The target is bleomycin resistance protein.

Target sequence: MSITKPILRIFDYDKAIEFYINWLGFKTDWEHKPEGVPVYIQISMRDVVLYLSEHHGDASPGSHIAIDDFSELRDYHAHLIAKKYKYNRPGLEVPEWNDRAITMTVHDPFGNRLTFSEELKR

Starting nanobody, numbered sequentially along the chain: QVQLQESGGGLVQPGGSLRLSCAASGFSISDDPMSWVRQAPGEGREWVSSIIAFHGRKYYADSVKGRFTIARDNVKNTLYLLMDSLKSDDTAVYYCARHGKDGTFSSWGQGTQVTVSS

Co-folded model of the target and the binder:
Amino acid sequence: MSITKPILRIFDYDKAIEFYINWLGFKTDWEHKPEGVPVYIQISMRDVVLYLSEHHGDASPGSHIAIDDFSELRDYHAHLIAKKYKYNRPGLEVPEWNDRAITMTVHDPFGNRLTFSEELKR
Amino acid sequence: QVQLQESGGGLVQPGGSLRLSCAASGFSISDDPMSWVRQAPGEGREWVSSIIAFHGRKYYADSVKGRFTIARDNVKNTLYLLMDSLKSDDTAVYYCARHGKDGTFSSWGQGTQVTVSS
Repeated sequence: MSITKPILRIFDYDKAIEFYINWLGFKTDWEHKPEGVPVYIQISMRDVVLYLSEHHGDASPGSHIAIDDFSELRDYHAHLIAKKYKYNRPGLEVPEWNDRAITMTVHDPFGNRLTFSEELKR
Repeated sequence: QVQLQESGGGLVQPGGSLRLSCAASGFSISDDPMSWVRQAPGEGREWVSSIIAFHGRKYYADSVKGRFTIARDNVKNTLYLLMDSLKSDDTAVYYCARHGKDGTFSSWGQGTQVTVSS
């Protein structure tokens, strides 16, 4: 079975850790960061697996990752707001294309975006 | 269970060539970054080269650029270090290492001795 692992462009290791690990709650699976070499990291949360790369040839900044069927999104949002991360205060929104869903978009420090969505049941 | 076994070391004259192999089991070498690390007598461990997970991007320490080549065979689950133009300074035990969390290595082989001497 194939597994998709999007590669996101980053420019600063410490800021990436602050955003993805310390705030969003991803876990580091492995890191490659020899002295003087661009950093490369695999991170995961639930079944979402991402690569973060300082290598300019791996990805352009400005990627947008959609994460659908994110269960307990309201609780996750409340958890993120409670951490008071300085550079993001996302809202929960009802998208125009589905009035039975909620979404939350976060912006990393490098121009990448992640949008989490959950379909609400009546 | 993860195991790494290096081989291919030996005695070689300056300017000579060797190919090191690292047979891996218990994981796929395409899943994690893999490195060669060396330790000369009385010295700390020195990173030599890495190959990054799925896309195979390769990195080298400045001391070996242009002389060493890292490669892998995903079918045989084996990592290689092709060493050309060897110098006495390359004399060391060479270890195959699997990258882990926080910039550390999660697994190491037992090493293979490379000696460059006239």

All structures and binding effects here are computed, not measured, and may be mistaken.

## Candidate 1

The binder mutation D32→Y, in CDR1, comes out far ahead of the starting design in the prediction. Both side chains rest against target W30, but an aromatic ring probably suits the indole better than a charged carboxylate does. Contacts also shift elsewhere: binder Y59, for example, replaces binder H55 as the hydrogen-bond partner of target Y40. This candidate becomes the incumbent.

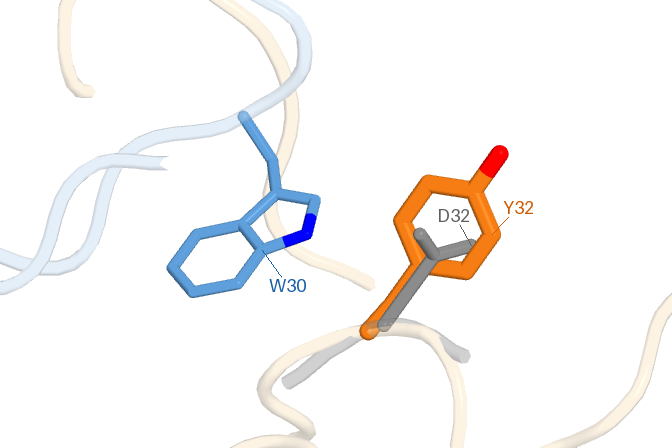
D32→Y beside target W30, with the old side chain gray, the new one orange and the target's residues blue. Only one of the repeated predictions is pictured each time, with dashes for its possible hydrogen bonds; some don't hold up in repeat predictions, and the text doesn't count them.

## Candidate 2

With D102→Y in CDR3, the nanobody is predicted to bind more weakly. Tyrosine removes a negative charge near target E31 and keeps the backbone hydrogen bond to that residue. Relieving repulsion would ordinarily help, so the contacts do not explain the result. D102 stays.

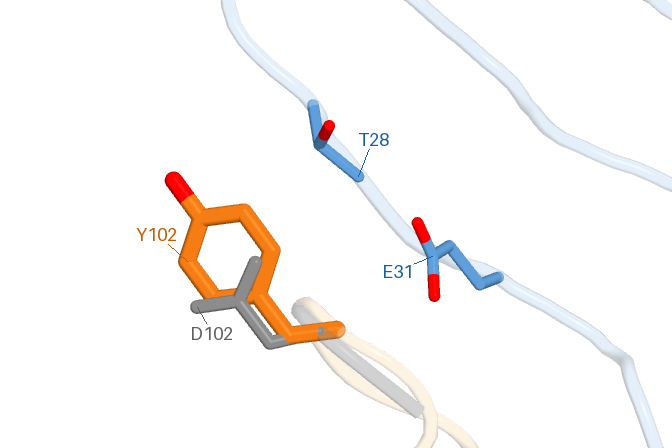
D102→Y with target T28 and E31.

## Candidate 3

H55→G in the binder's CDR2 leaves the prediction about level. The histidine lies against target Y40, whereas glycine makes no lasting contact, which suggests that this histidine contributes little overall. The incumbent is unchanged.

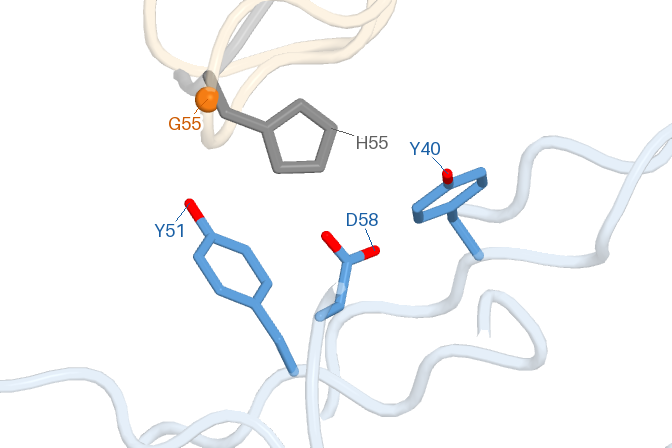
Binder H55→G with target Y40, Y51 and D58.

## Candidate 4

Pairing Y59→V in CDR2 with G100→Y in CDR3 is far inferior by the score. Binder Y59 covers target V37, P38 and Y40 and hydrogen-bonds to Y40, while the short valine only grazes target H32. Binder Y100 brushes target W30 and E31 but loses glycine's backbone-to-backbone bond with E31. Either loss could account for the drop.

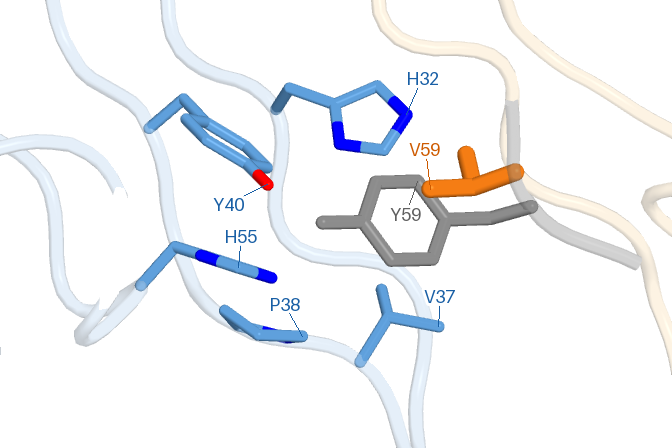
Y59→V with target H32, V37, P38, Y40 and H55.

## Candidate 5

R57→H in CDR2 and H99→T in CDR3 together fall far behind in the prediction. Position 57 still touches target H55, but its salt bridge with target D58 becomes a hydrogen bond. Threonine at 99 gives up histidine's bond to the target E31 backbone and its packing against target H32. Binder Y59 also loses hold of target Y40. The two mutations' shares cannot be separated.

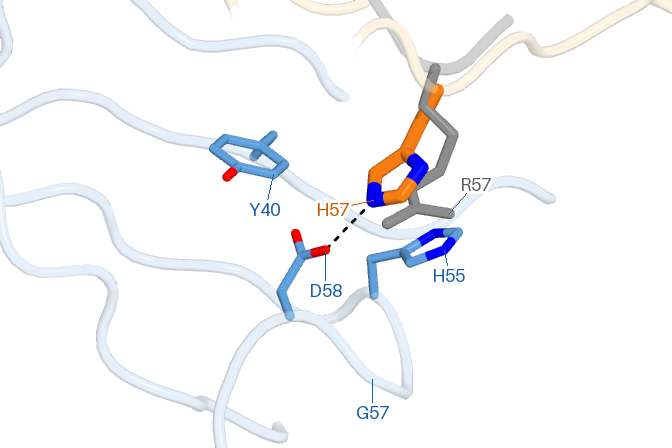
R57→H with target Y40, H55, G57 and D58.

## Candidate 6

On its own, Y59→D makes the nanobody much less likely to bind, by the model. No reliable bound arrangement emerges, so the new contacts are unknown. A short, charged side chain is plausibly a poor substitute for a ring lying across the largely nonpolar patch of target V37, P38 and Y40.

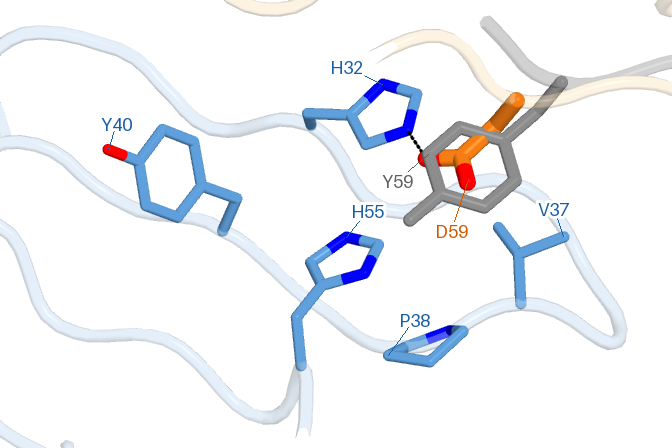
Y59→D with target H32, V37, P38, Y40 and H55.

## Candidate 7

The combination of Y59→G and G100→L is computed to be strongly unfavorable, and again the nanobody cannot be placed with confidence. Glycine removes the ring that meets target V37, P38 and Y40, while leucine might disturb CDR3's backbone pairing with target E31. Both explanations are tentative.

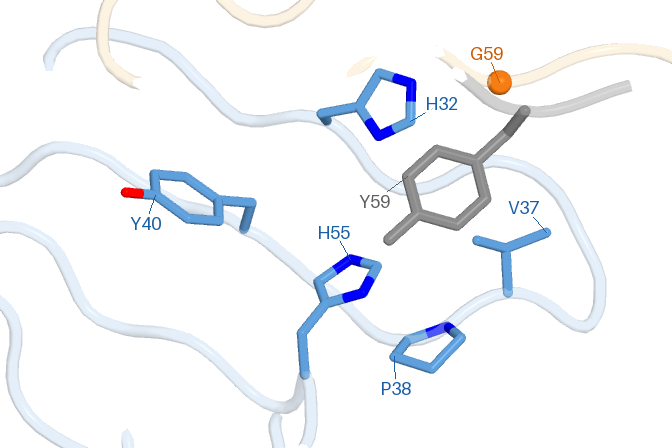
Y59→G with target H32, V37, P38, Y40 and H55.

## Candidate 8

Weaker binding is predicted for Y32→S with G100→Y. Serine still touches target W30, though it offers much less surface. Binder Y100 keeps the backbone bond with target E31 this time, so that bond does not strictly require glycine. Binder A53 loses contact with target W30, and binder D102 loses its bond to target E31. Neither mutation is kept.

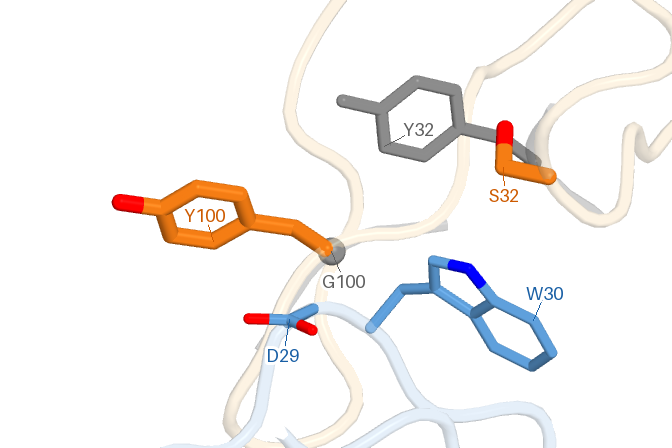
G100→Y and Y32→S with target D29 and W30.

## Candidate 9

The binder carrying H55→N and H99→A is predicted to bind more tightly. Where histidine simply leans on target Y40, the asparagine amide hydrogen-bonds to both Y40 and target D58. Alanine at 99 only skims target W30 and E31, giving up the bond to E31 and the packing against target H32. The new polar bonds may outweigh those losses, or the smaller residue may suit CDR3; neither mutation is tested alone. Both join Y32 in the new incumbent.

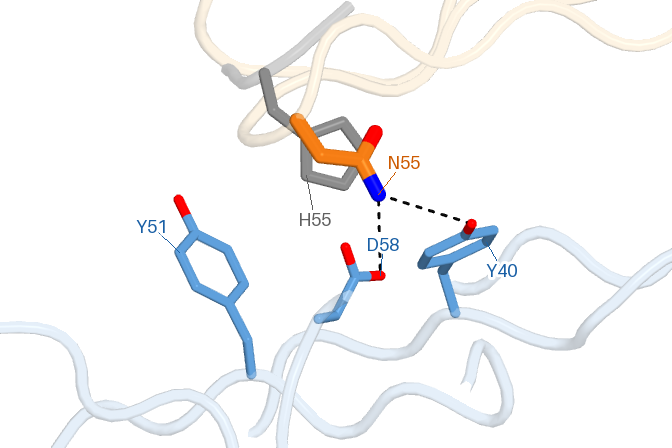
Binder H55→N with target Y40, Y51 and D58.

## Candidate 10

Two CDR2 mutations, N55→G and R57→I, come out behind this incumbent in the prediction. Glycine loses the hydrogen bonds to target Y40 and D58. Isoleucine stays against target H55 but cannot form arginine's salt bridge with D58. Stripping that carboxylate of its polar partners is a likely cost.

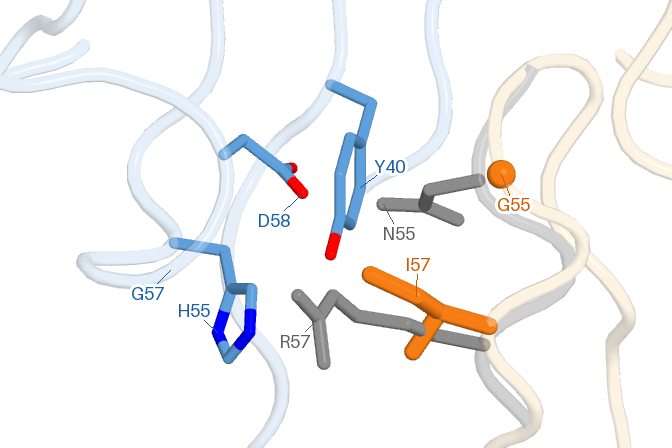
R57→I and N55→G with target Y40, H55, G57 and D58.

## Candidate 11

N55→K plus Y59→M is inferior by the score. Despite its complementary charge, lysine makes only glancing contact with target D58 and neighboring G57, and asparagine's hydrogen bonds disappear. Methionine preserves packing with target V37 and Y40 but loses P38 and the hydrogen bond to Y40. A new bond from binder R57 to target Y40 apparently does not compensate.

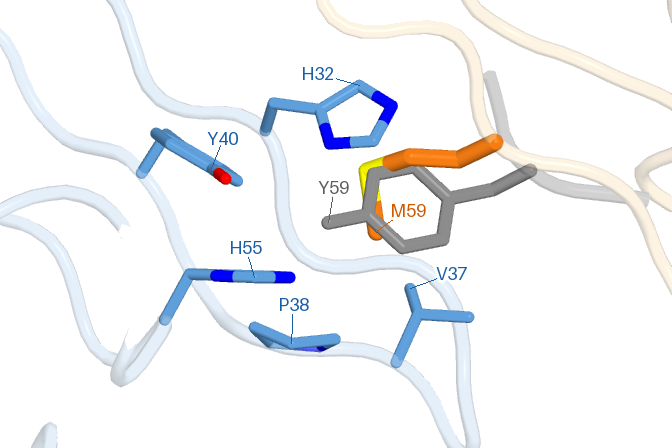
Y59→M with target H32, V37, P38, Y40 and H55.

## Candidate 12

By the model, D31→T with P33→Q in CDR1 is far less likely to bind. In the incumbent, the D31 backbone bonds to target W30, and P33 nestles against target W30 and H32. The variant yields no trustworthy complex to compare. Losing proline's compact, rigid ring could unsettle the loop, but its effect is not isolated.

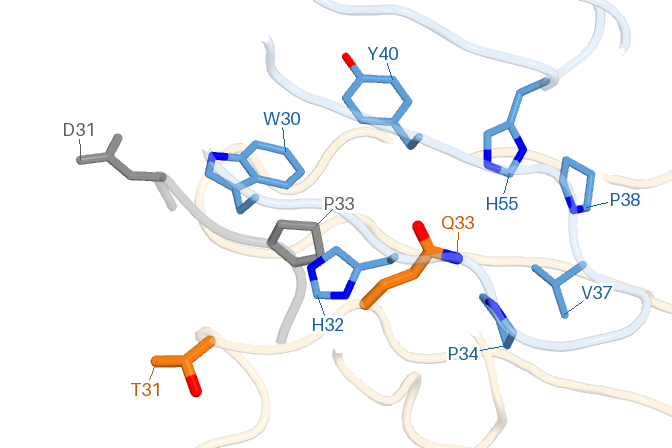
P33→Q and D31→T with nearby target residues, including W30 and H32.

## Candidate 13

D31→Y is computed to be roughly neutral. The backbone hydrogen bond to target W30 gives way to a faint touch, so this position seems tolerant. That points toward P33→Q as the larger problem in the previous candidate, without proving it. D31 stays.

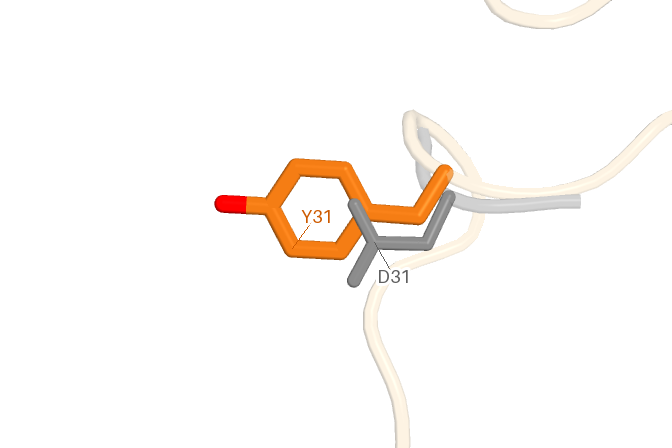
D31→Y, with no target residue near enough to be drawn.

## Candidate 14

The CDR2 mutation F54→T is predicted to bind more weakly. Phenylalanine spans I7, W30, Y40 and Y51 on the target's strands, whereas threonine reaches only Y51. A small polar side chain probably leaves much of this hydrophobic surface uncovered.

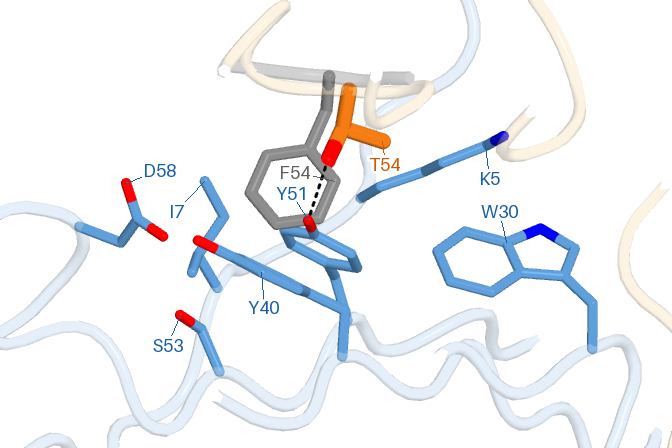
F54→T with nearby target residues, including I7, W30, Y40 and Y51.

## Candidate 15

D31→F in CDR1 and I52→W in CDR2 put the design far behind in the prediction. Binder F31 keeps the backbone bond to target W30. Isoleucine at 52 fits against target H32 and Y40; tryptophan instead hydrogen-bonds to H32 and spreads over target P38, Y40 and H55. Meanwhile, binder F54 loses target W30 and Y40, and binder N55 loses its bond to Y40. Since position 31 tolerates tyrosine, disruption by the bulky tryptophan is the likelier cause.

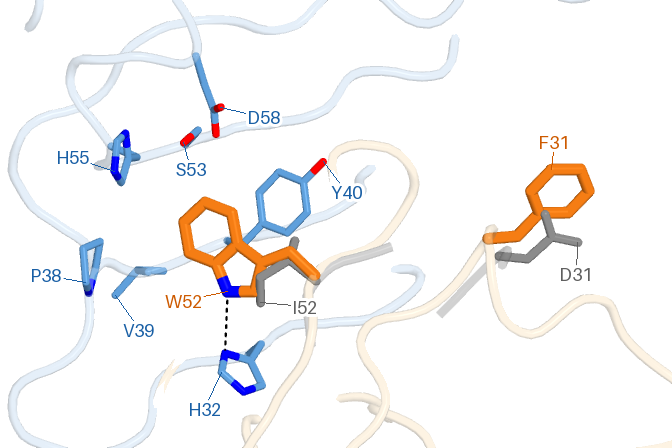
I52→W and D31→F with nearby target residues, including H32, P38, Y40 and H55.

## Candidate 16

I52→M alone is computed to be unfavorable. Methionine meets the same target residues, H32 and Y40, yet binder F54 again parts from target W30 and Y40, and binder N55 no longer packs against target D58. The compact, branched isoleucine may help its CDR2 neighbors sit properly.

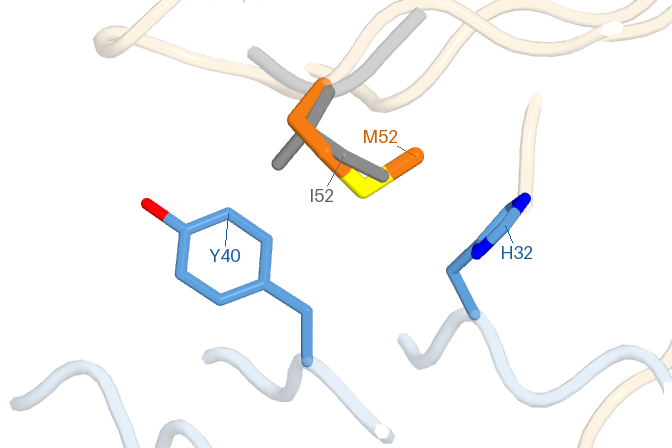
I52→M with target H32 and Y40.

## Candidate 17

Y59→L combined with D102→Y is inferior by the score. Leucine retains target V37 but loses P38 and Y40, and binder N55 also loses its bond to Y40. Binder Y102 keeps the backbone bond to target E31. Because D102→Y is already unfavorable alone in an earlier background, the decline cannot be assigned solely to leucine.

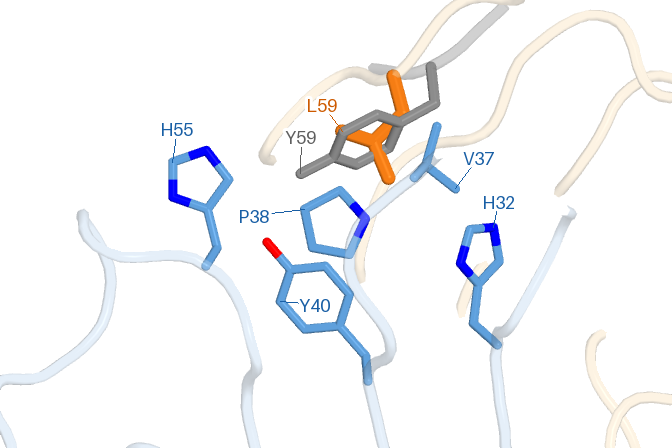
Y59→L with target H32, V37, P38, Y40 and H55.

## The resulting design

Candidate 9 is the best overall. It carries D32→Y, H55→N and H99→A, comes out far ahead of the start in the prediction, and has a confidently modelled interface.

Final sequence: QVQLQESGGGLVQPGGSLRLSCAASGFSISDYPMSWVRQAPGEGREWVSSIIAFNGRKYYADSVKGRFTIARDNVKNTLYLLMDSLKSDDTAVYYCARAGKDGTFSSWGQGTQVTVSS

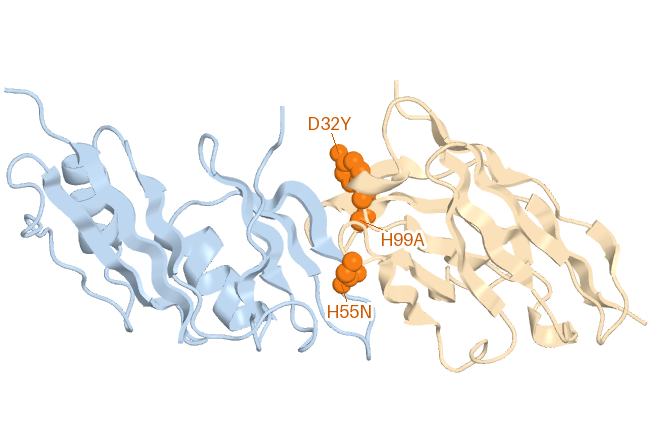
The whole final complex, with the target pale blue, the binder pale orange and the side chains that differ from the start as orange spheres.

## What this target wants

The predictions favor aromatic binder side chains over the target's nonpolar surfaces: Y32 against W30, F54 across I7, W30, Y40 and Y51, and Y59 along V37, P38 and Y40. Tyrosine at 59 also supplies a hydrogen bond, and every candidate that replaces it falls behind. Between these rings, compact residues appear to fit best, namely I52 and, less certainly, P33.

Around target D58, the favored binder residues are a short amide at 55 and a salt-bridging arginine at 57, though the evidence comes from paired mutations. CDR3 holds target E31 through the backbone of G100, D102 and G103. Alanine is accommodated at 99 alongside N55, and position 31 accepts tyrosine.

The predictions argue against aspartate at 32 or 59, small replacements for the interface rings, and longer or bulkier residues at 52. They also give no support for enlarging G100, or for trading D102 for tyrosine merely to remove a like charge.